Engineer: The target is a plasmid stabilization protein from Actinomycetes, possibly one domain of it: MSDWTWEYLPDAENVVGGLDPQIKHDVERLAQRLADAAAVKYLGDPPIHESGVSRLLDHAEGRLIVWYQEHRRLTTVLIIRVQHWPESDAP

The starting nanobody, numbered sequentially along its chain, is: QVQLQESGGGSVQAGGSLKLSCAASGRTSSISTMGWFRQAPGQDREFVATIDWDGLTSYADSVKGRFTISRDNAKNTGYLQMNSLKPEDTAVYYCAAEESSLGFGSYSFAYWGQGTQVTVSS

Folding the sequences together gives this model.
Amino acid sequence: MSDWTWEYLPDAENVVGGLDPQIKHDVERLAQRLADAAAVKYLGDPPIHESGVSRLLDHAEGRLIVWYQEHRRLTTVLIIRVQHWPESDAP
Amino acid sequence: QVQLQESGGGSVQAGGSLKLSCAASGRTSSISTMGWFRQAPGQDREFVATIDWDGLTSYADSVKGRFTISRDNAKNTGYLQMNSLKPEDTAVYYCAAEESSLGFGSYSFAYWGQGTQVTVSS
């Protein structure tokens, strides 16, 4: 079980508002995988004096690019921006 | 509306370099992100690189370290410098652009060019 969670920043309306429900679902699945990956990445790290917020990161997969930060003190992936493109119409 | 036109494609031997250009015209003040995508015969369209207005970039893992995206906002032109080309890079390369005028927190690539062929021979 991952100790990490994810959230939209500032909120879902601002980040994925207006996206097709299927695309929003795909974003949320990816967000969970990013949180799980962060849990592994920081496994066993000692308590530290850092602020705990990473630089802006990106992950491209399929037809999505997700921009995010890893907040180590909150153990939370913050989803900030989503870009997507549809598959082109078949001929 | 925005029109995009790619140029700079061609044939090159493996290990070579090409620089693609994407000139935007029309209502270009609405463009926030420019991107490059590619499609080889029989394959799905693949993300290559994007660059936003402030110069923040994203790259597909397959091209990191070899390709560099840039843009000249004054000329409404994006560029893709492709180095250390491999036969696997052979594809039609498409320029795409996102519109910033939608007013909400998500964007999609709405504008696409016609494509330019890049062929890398061994």
């Amino acid at each position: 079980m991952s100790d990490w969670t994810w959230e939209y920043l500032p909120d879902a309306e601002n980040v994925v508002g207006g996206l097709d429900p299927q695309i929003k679902h795909d974003v949320e699945r990816l967000a969970q995988r990013l949180a799980d990956a962060a849990a592994v990445k920081y496994l066993g790290d000692p308590p530290i004096h850092e602020s705990g917020v990473s630089r802006l990161l990106d992950h491209a997969e399929g037809r999505l690019i997700v921009w995010y930060q890893e907040h180590r003190r909150l153990t939370t992936v913050l989803i900030i921006r989503v870009q997507h493109w549809p598959e082109s119409d078949a001929p | 509306q925005v029109q995009l036109q790619e140029s700079g494609g061609g044939s090159v031997q493996a290990g070579g370099s090409l620089k693609l250009s994407c000139a935007a015209s029309g209502r270009t003040s609405s463009i926030s992100t420019m991107g490059w995508f590619r499609q080889a015969p029989g394959q799905d369209r693949e993300f290559v690189a994007t660059i936003d207005w402030d110069g923040l970039t994203s790259y597909a893992d397959s091209v990191k370290g070899r390709f560099t995206i840039s843009r000249d906002n004054a000329k409404n032109t994006g560029y893709l410098q492709m180095n250390s080309l491999k036969p696997e890079d052979t594809a039609v390369y498409y320029c795409a652009a996102e519109e910033s005028s939608l007013g909400f927190g998500s964007y999609s690539f709405a504008y696409w060019g016609q494509g330019t062929q890049v062929t890398v021979s061994s």

Every structure and binding effect discussed here is computed, not measured.

Round 1 makes p.Asp54Asn/p.Tyr107Gly in the binder. Asp54 in CDR2 has no stable contact, and Tyr107 in CDR3 only grazes the target strand from Arg81 to His84. What happens?

Analyst: Predicted affinity is higher, and the pair becomes the reference, our best design so far. Gly107 forms backbone hydrogen bonds with target Val82 and His84, while Asn54 stays uninvolved. Shedding the ring probably lets the loop lie against the strand, although neither replacement is tested alone.

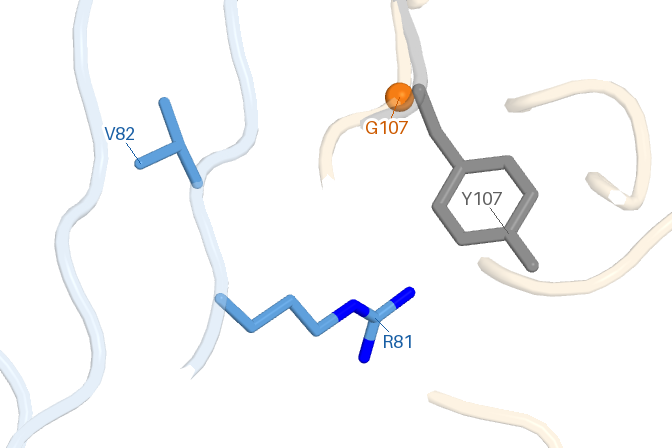
The p.Tyr107Gly replacement near target Arg81 and Val82, with the old side chain gray, the new residue orange and target residues blue. These views use one predicted model apiece and draw its polar contacts as dashes; the description keeps to bonds found in a majority of the models.

Engineer: What about p.Gly107Tyr/p.Ser108Ile? Gly107 makes those backbone bonds, and its CDR3 neighbour Ser108 rests against target His84.

Analyst: Predicted affinity is far lower. The binder has no reliable placement, so there are no new contacts to interpret. Adjacent bulky side chains may be hard to accommodate so close to the strand.

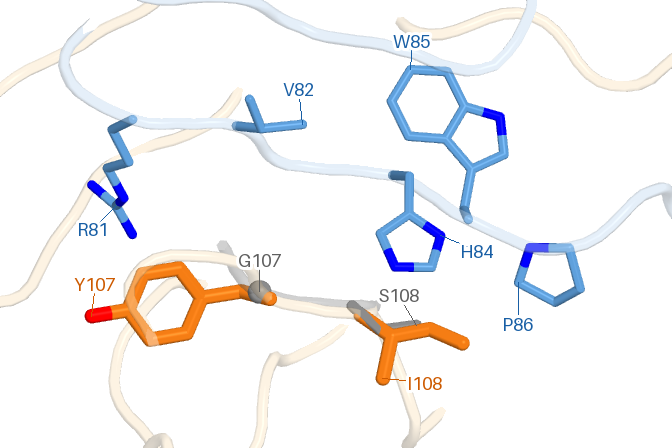
The p.Gly107Tyr/p.Ser108Ile replacements near target Arg81, Val82, His84, Trp85 and Pro86.

Engineer: Round 3 is p.Phe109Ile. In CDR3, Phe109 lies against target Trp85 and shares a backbone hydrogen bond with His84.

Analyst: This gives much lower predicted affinity. Ile109 holds no lasting contact, the binder shifts, and its framework loses contacts with target Trp85 and Ser88. Hydrophobicity alone seems insufficient here, and a branched side chain may substitute poorly for the flat ring.

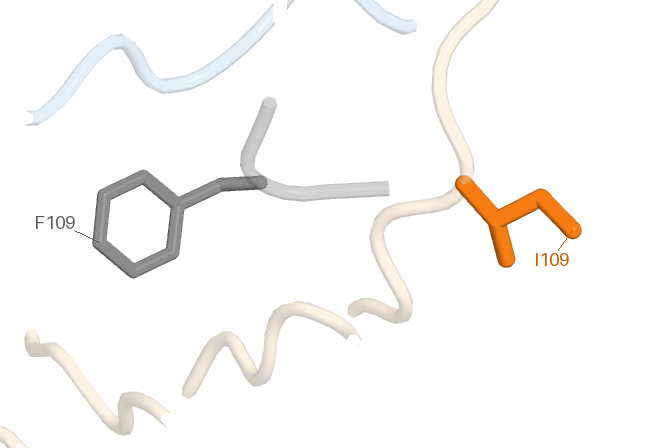
The p.Phe109Ile replacement, with the old binder overlaid on the new pose and no target residue near enough to draw.

Engineer: How does p.Asp52Pro/p.Gly107Arg fare? Asp52 in CDR2 forms a salt bridge with target Arg81, and Gly107 pairs with the target strand.

Analyst: Predicted affinity is far lower, and the complex cannot be modelled with confidence. Proline cannot form that salt bridge, and arginine adds bulk and positive charge near target Arg81. Either could be responsible.

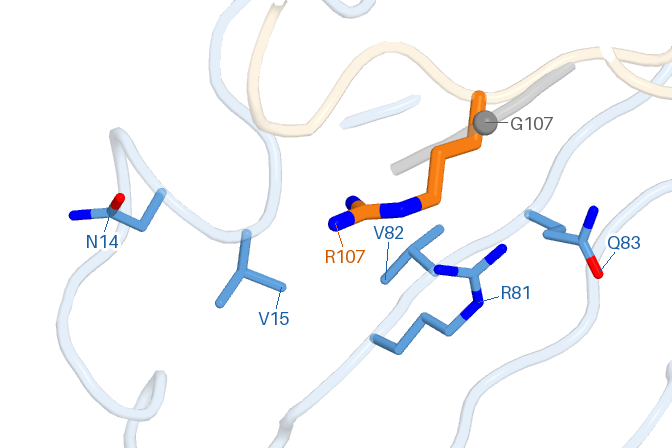
The p.Gly107Arg replacement near target Asn14, Val15, Arg81, Val82 and Gln83.

Engineer: Round 5 brings p.Ser32Gln/p.Gly105Leu. Ser32 in CDR1 has no regular partner, while Gly105 in CDR3 skims target Asn14, Val15, Arg81 and Val82.

Analyst: The pair has higher predicted affinity and becomes the reference. Leu105 nestles against target Asn14 and Val15, with backbone hydrogen bonds to Asn14 and Arg81. Binder Phe104 settles onto target Gly17 and Gly18, and Gln32 just reaches Arg81, though binder Asp44 loses its bond to target Ser88. Leucine plausibly fills space beside the target helix, but glutamine may contribute too.

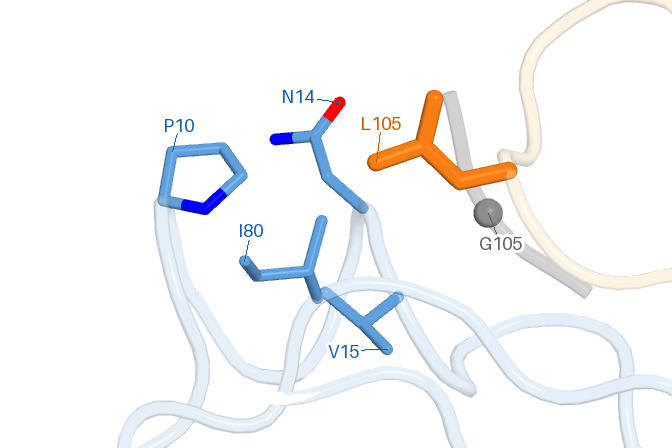
The p.Gly105Leu replacement near target Pro10, Asn14, Val15 and Ile80.

Engineer: And p.Ser106Thr/p.Phe109Tyr? Ser106 in CDR3 hydrogen bonds to the backbone of target Val15 and Val82 and contacts Leu19. Phe109 touches target Gln83 and Trp85 and bonds to His84.

Analyst: Small as the additions are, predicted affinity is much lower. Thr106 loses serine's bonds and merely brushes target Gly18 and Leu19. Tyr109 keeps the His84 bond and gains one to Gln83, but leaves Trp85, while binder Leu105 lets go of target Asn14. The fit may be too close for an extra methyl, an extra hydroxyl, or both.

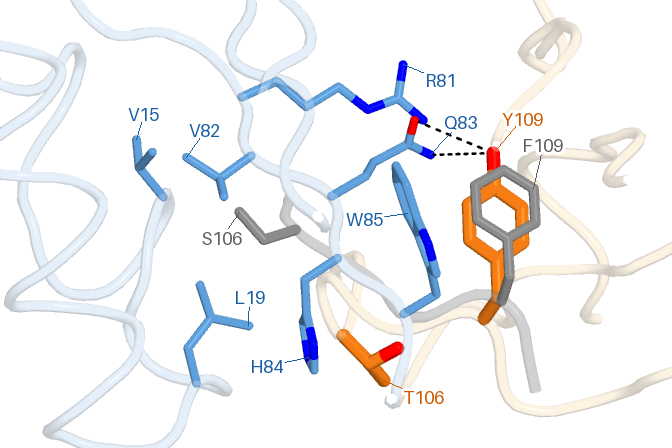
The p.Ser106Thr/p.Phe109Tyr replacements near target Val15, Leu19 and Arg81 through Trp85.

Engineer: Round 7 is p.Gly107Tyr/p.Ser108Lys. Gly107 bonds to target Val82 and His84, and Ser108 both touches His84 and hydrogen bonds to its backbone.

Analyst: Predicted affinity is lower. Tyr107 keeps the backbone bonds and leans on target Arg81 and Gln83, so a side chain can fit here. However, Lys108 lacks serine's hydrogen bond, and binder Thr33, Leu105 and Ser106 lose bonds to the strand. Accommodating the larger residues seems to disturb their neighbours.

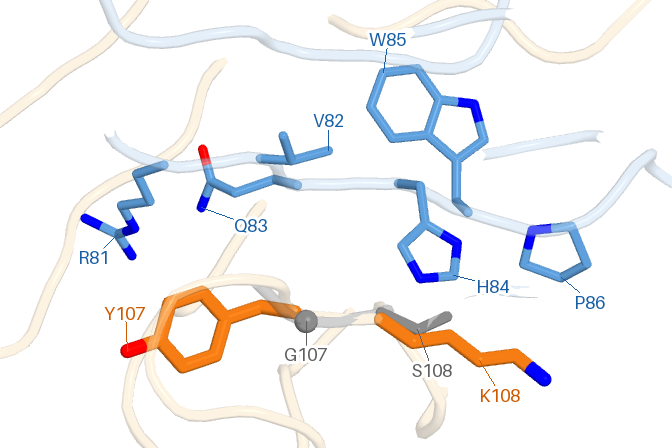
The p.Gly107Tyr/p.Ser108Lys replacements beside target Arg81 through Pro86.

Engineer: Consider p.Leu56Val/p.Gly107Lys. The binder's Leu56, in CDR2, sits against target Trp67, and Gly107 has its backbone pairing with Val82 and His84.

Analyst: Here predicted affinity is far lower. Val56 hardly reaches Trp67. Lys107 extends to target Val15, Val16, Gly17 and Leu19 but loses the Val82 bond, and binder Phe104 comes off target Gly17 and Gly18. Lysine may crowd the loop, with the shorter valine possibly adding to the cost.

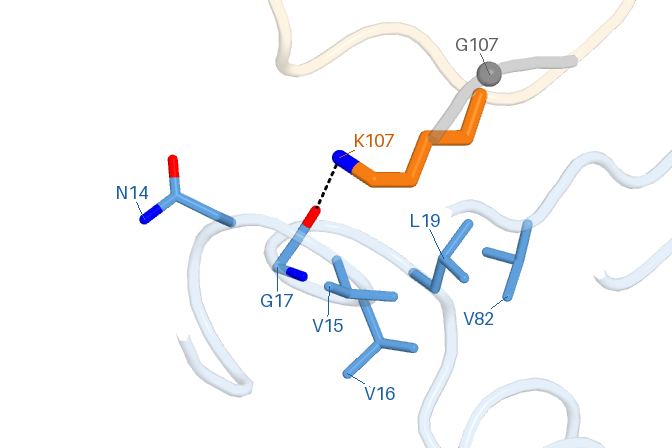
The p.Gly107Lys replacement near target Asn14 through Gly17, Leu19 and Val82.

Engineer: What does p.Gly107Asn/p.Ser108Asn do? Both existing residues hydrogen bond to the backbone of the target strand.

Analyst: It leaves predicted affinity much lower. Both asparagines make only glancing contact, the strand bonds at these positions disappear, and binder Leu105 parts from target Asn14. Polar side chains apparently cannot make up for a displaced backbone.

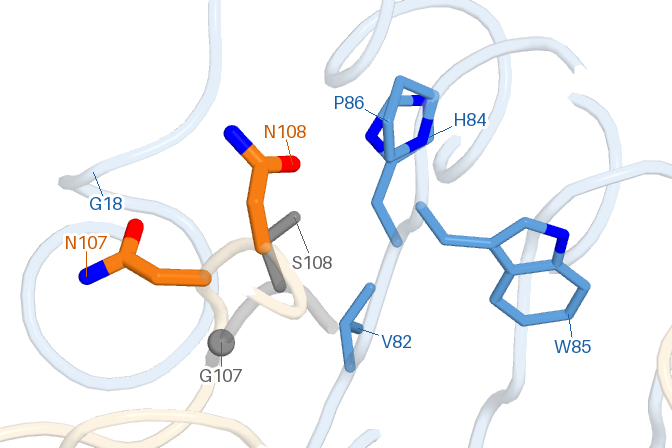
The p.Gly107Asn/p.Ser108Asn replacements near target Gly18, Val82, His84, Trp85 and Pro86.

Engineer: Round 10 is p.Thr50Met/p.Glu98Arg. Thr50 in CDR2 lightly touches target Ile65 and Gln83. Glu98 in CDR3 forms a salt bridge with target Arg81 and a hydrogen bond with Gln83.

Analyst: Predicted affinity is far lower. Met50 makes fuller contact with target Ile65, Trp67 and Gln83, and Arg98 still bonds to Gln83, but the salt bridge is gone. Reversing the charge beside Arg81 is the likely problem. Methionine's own effect is unresolved, and binder Thr33 and Phe47 also lose contacts.

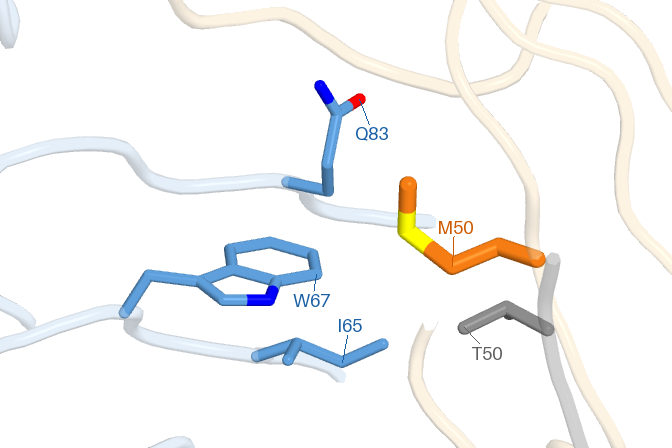
The p.Thr50Met replacement near target Ile65, Trp67 and Gln83.

Engineer: What about p.Leu56Asn alone, where the binder's leucine contacts target Trp67?

Analyst: The replacement yields lower predicted affinity. Asn56 still touches Trp67, so the contacts don't explain the difference. A polar amide may suit that ring less well in these surroundings.

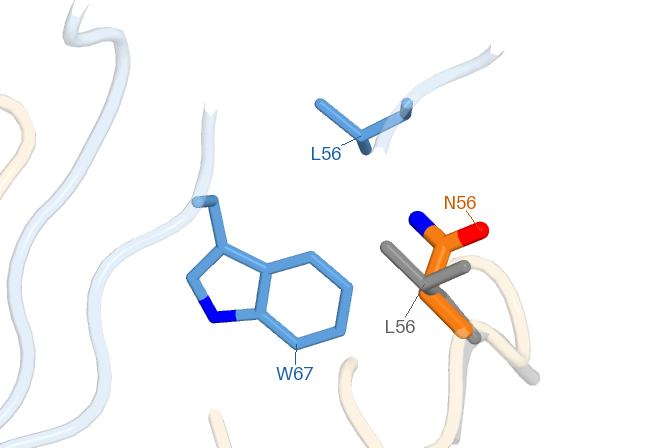
The binder's p.Leu56Asn replacement near target Leu56 and Trp67.

Engineer: Round 12 is p.Thr33Ser. Thr33 in CDR1 hydrogen bonds to target Arg81 and Gln83.

Analyst: Predicted affinity is higher, making this the reference. Ser33 keeps the Gln83 bond but not the Arg81 bond in this model, so the gain isn't evident from the contacts. Removing the methyl may give the hydroxyl more freedom.

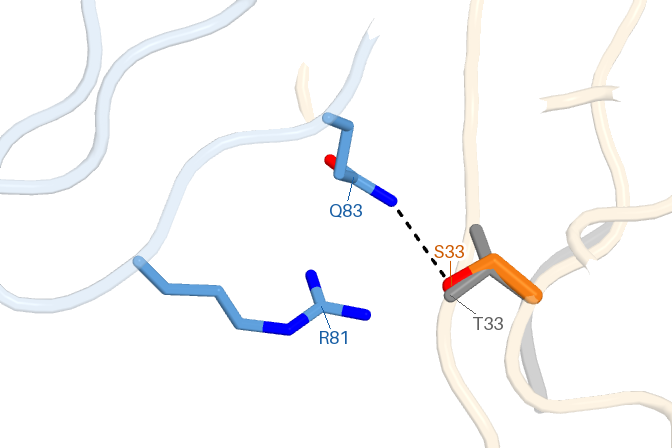
The p.Thr33Ser replacement near target Arg81 and Gln83.

Engineer: How about p.Phe104Arg/p.Phe109Pro in CDR3? Phe104 covers target Gly17 and Gly18, while Phe109 engages Gln83, His84 and Trp85.

Analyst: The result is far lower predicted affinity. Arg104 retains only Gly18, Pro109 has no persistent contact, and the binder moves, breaking Glu98's links to target Arg81 and Gln83. Proline lacks both an aromatic ring and a backbone NH, which could explain this, though arginine may share the blame.

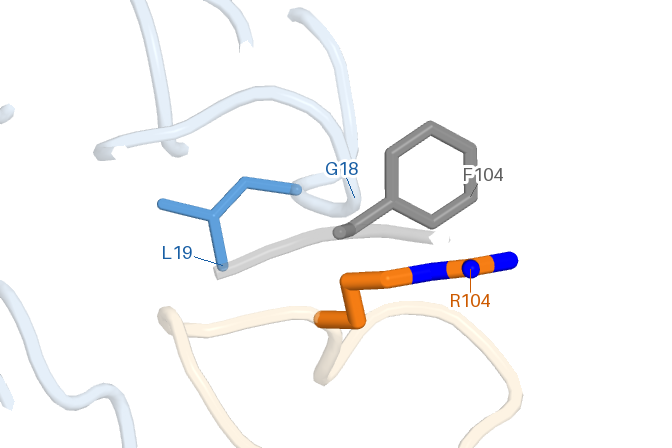
The p.Phe104Arg replacement near target Gly18 and Leu19, with the old binder overlaid on the new pose.

Engineer: Round 14 is p.Leu56Val/p.Ser106Gln. Binder Leu56 touches target Trp67, and Ser106 bridges the backbones of target Val15 and Val82.

Analyst: Predicted affinity is lower. Val56 maintains contact with Trp67. Gln106 touches target Val15 and Leu19 but bonds to Gly17 instead of forming the bridge, and binder Phe104 loses target Gly18. Serine's short reach probably suits this gap better, although valine's share is unknown.

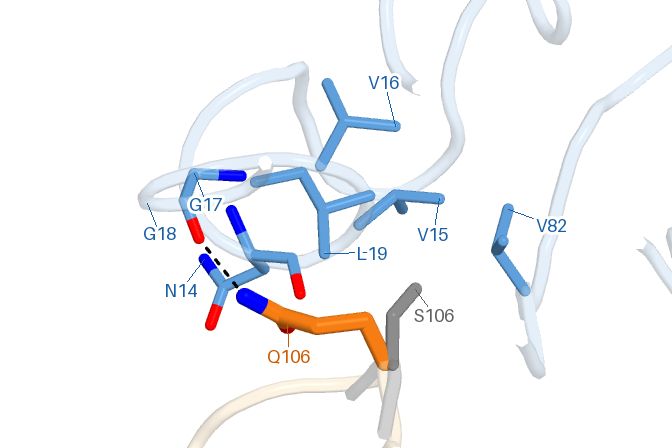
The p.Ser106Gln replacement near target Asn14 through Leu19 and Val82.

Engineer: Then p.Leu105Gly/p.Gly107Tyr, which restores the starting residues at both positions? Leu105 lies against target Asn14 and Val15 and bonds to Asn14 and Arg81, while Gly107 pairs with Val82 and His84.

Analyst: Together they give lower predicted affinity. Gly105 makes backbone bonds with target Asn14 and Val82, and Tyr107 keeps the strand pairing while touching Arg81. With so much backbone bonding intact, the missing leucine contacts are a plausible cause, but tyrosine could also carry a cost.

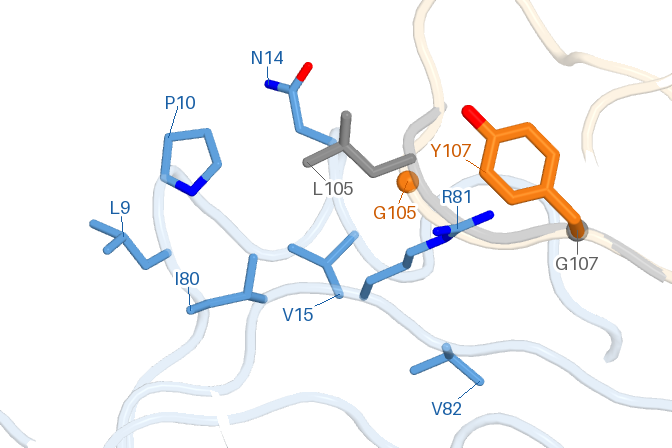
The p.Leu105Gly/p.Gly107Tyr replacements near target Leu9, Pro10, Asn14, Val15 and Ile80 through Val82.

Engineer: Round 16 is p.Leu56Asn/p.Ser58Ala in CDR2. Both binder residues touch target Trp67, and Ser58 also hydrogen bonds to target Asp58.

Analyst: Predicted affinity is higher, and this is the new reference. Asn56 contacts target Leu56 and Trp67, Ala58 rests on target Asp58 and Trp67, and binder Gln32 closes onto target Arg81. Asparagine alone lowered predicted affinity earlier, so alanine may help or the pair may cooperate, though the binder now carries Ser33 too. The serine's bond to Asp58 appears dispensable.

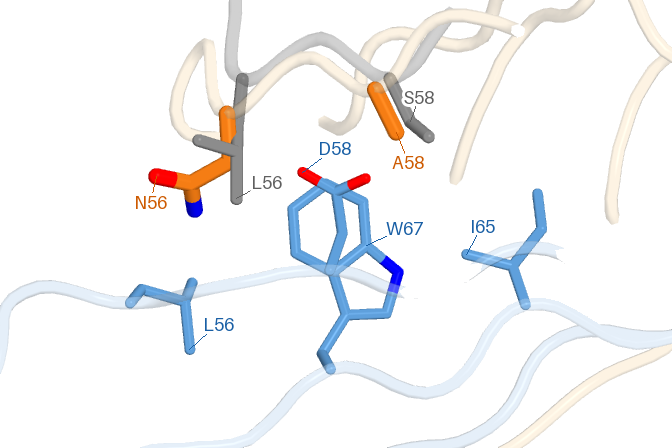
The binder's p.Leu56Asn/p.Ser58Ala replacements near target Leu56, Asp58, Ile65 and Trp67.

Engineer: What follows from p.Asn56Tyr, with Asn56 now against target Leu56 and Trp67?

Analyst: Predicted affinity is essentially unchanged, so the reference keeps asparagine. Tyr56 touches the same residues, while binder Ser33 loses a bond to target Arg81 that is present in the current reference. There seems to be room for a ring, but no net reward.

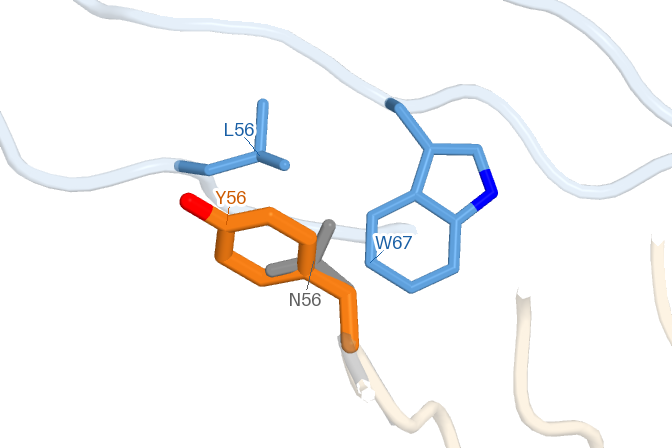
The binder's p.Asn56Tyr replacement near target Leu56 and Trp67.

Engineer: Round 18 is p.Gly107Glu alone, at the glycine that bonds to target Val82 and His84.

Analyst: Predicted affinity is lower. Glu107 makes no dependable contact, and binder Gln32 leaves target Arg81, although binder Asp52 gains a salt bridge there. This single replacement supports the inference that glycine suits the close approach to the strand.

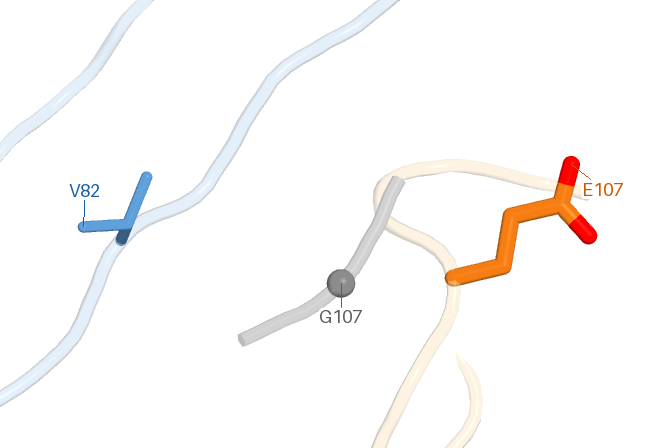
The p.Gly107Glu replacement near target Val82.

Engineer: And p.Phe109Met? Phe109 lies against target Gln83 and Trp85, with its backbone bonded to His84.

Analyst: Methionine gives far lower predicted affinity. It preserves the His84 bond and Trp85 contact but loses Gln83. Binder Thr50 gains contacts, while Ser33 loses its bond to target Arg81. These modest shifts don't fully explain so large a drop, but a flexible chain may fill the site less well than a rigid ring.

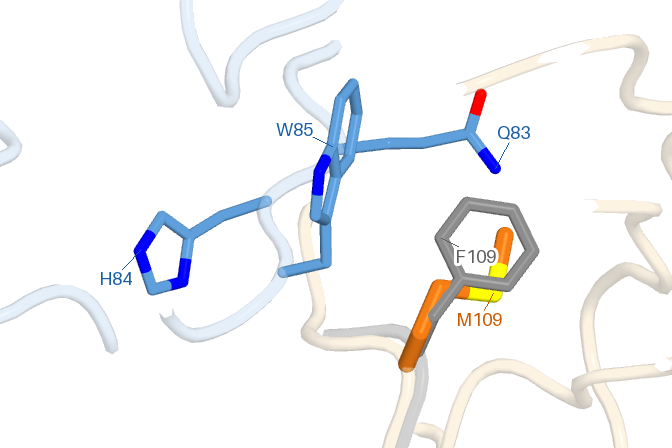
The p.Phe109Met replacement near target Gln83, His84 and Trp85.

Engineer: Which design comes out best overall?

Analyst: The reference from round 16, which carries p.Ser32Gln/p.Thr33Ser/p.Asp54Asn/p.Leu56Asn/p.Ser58Ala/p.Gly105Leu/p.Tyr107Gly. Its predicted affinity is far higher than the starting nanobody's, and its interface is modelled with confidence.

Its sequence is: QVQLQESGGGSVQAGGSLKLSCAASGRTSSIQSMGWFRQAPGQDREFVATIDWNGNTAYADSVKGRFTISRDNAKNTGYLQMNSLKPEDTAVYYCAAEESSLGFLSGSFAYWGQGTQVTVSS

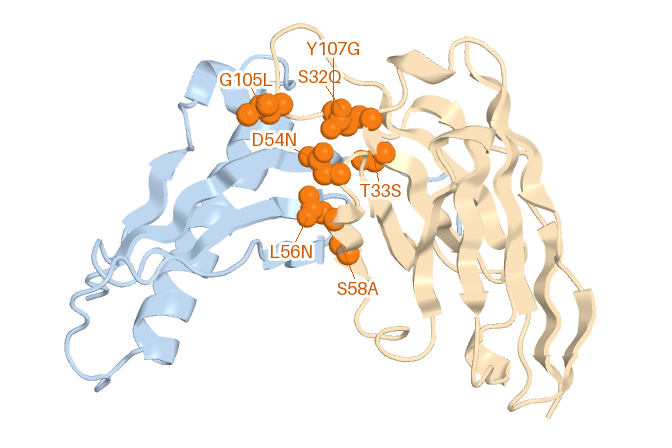
The final complex, with the target pale blue, the binder pale orange and side chains that differ from the start as orange spheres.

Engineer: What does this target want from a binder?

Analyst: The predictions favor a CDR3 that lies closely along the target strand from Arg81 to His84. On the binder, that means small residues at Ser106, Gly107 and Ser108, with serine hydroxyls and the glycine backbone making hydrogen bonds. Hydrophobic residues flank them: Phe104 over target Gly17 and Gly18, Leu105 against Asn14 and Val15, and Phe109 against Gln83 and Trp85. The binder's framework residues Phe37, Phe47 and Trp112 also surround that tryptophan.

Target Arg81 and Gln83 appear to prefer an acidic partner at binder position 98 and a small hydroxyl at 33. Near target Trp67, the predictions favor binder Ala58 combined with either asparagine or tyrosine at 56.

They argue against enlarging binder positions 106 to 108, replacing Phe109 even conservatively, or reversing the charge of Glu98, though much of that evidence comes from paired replacements. New side-chain contacts seem to be poor compensation when they disturb the loop's backbone bonds.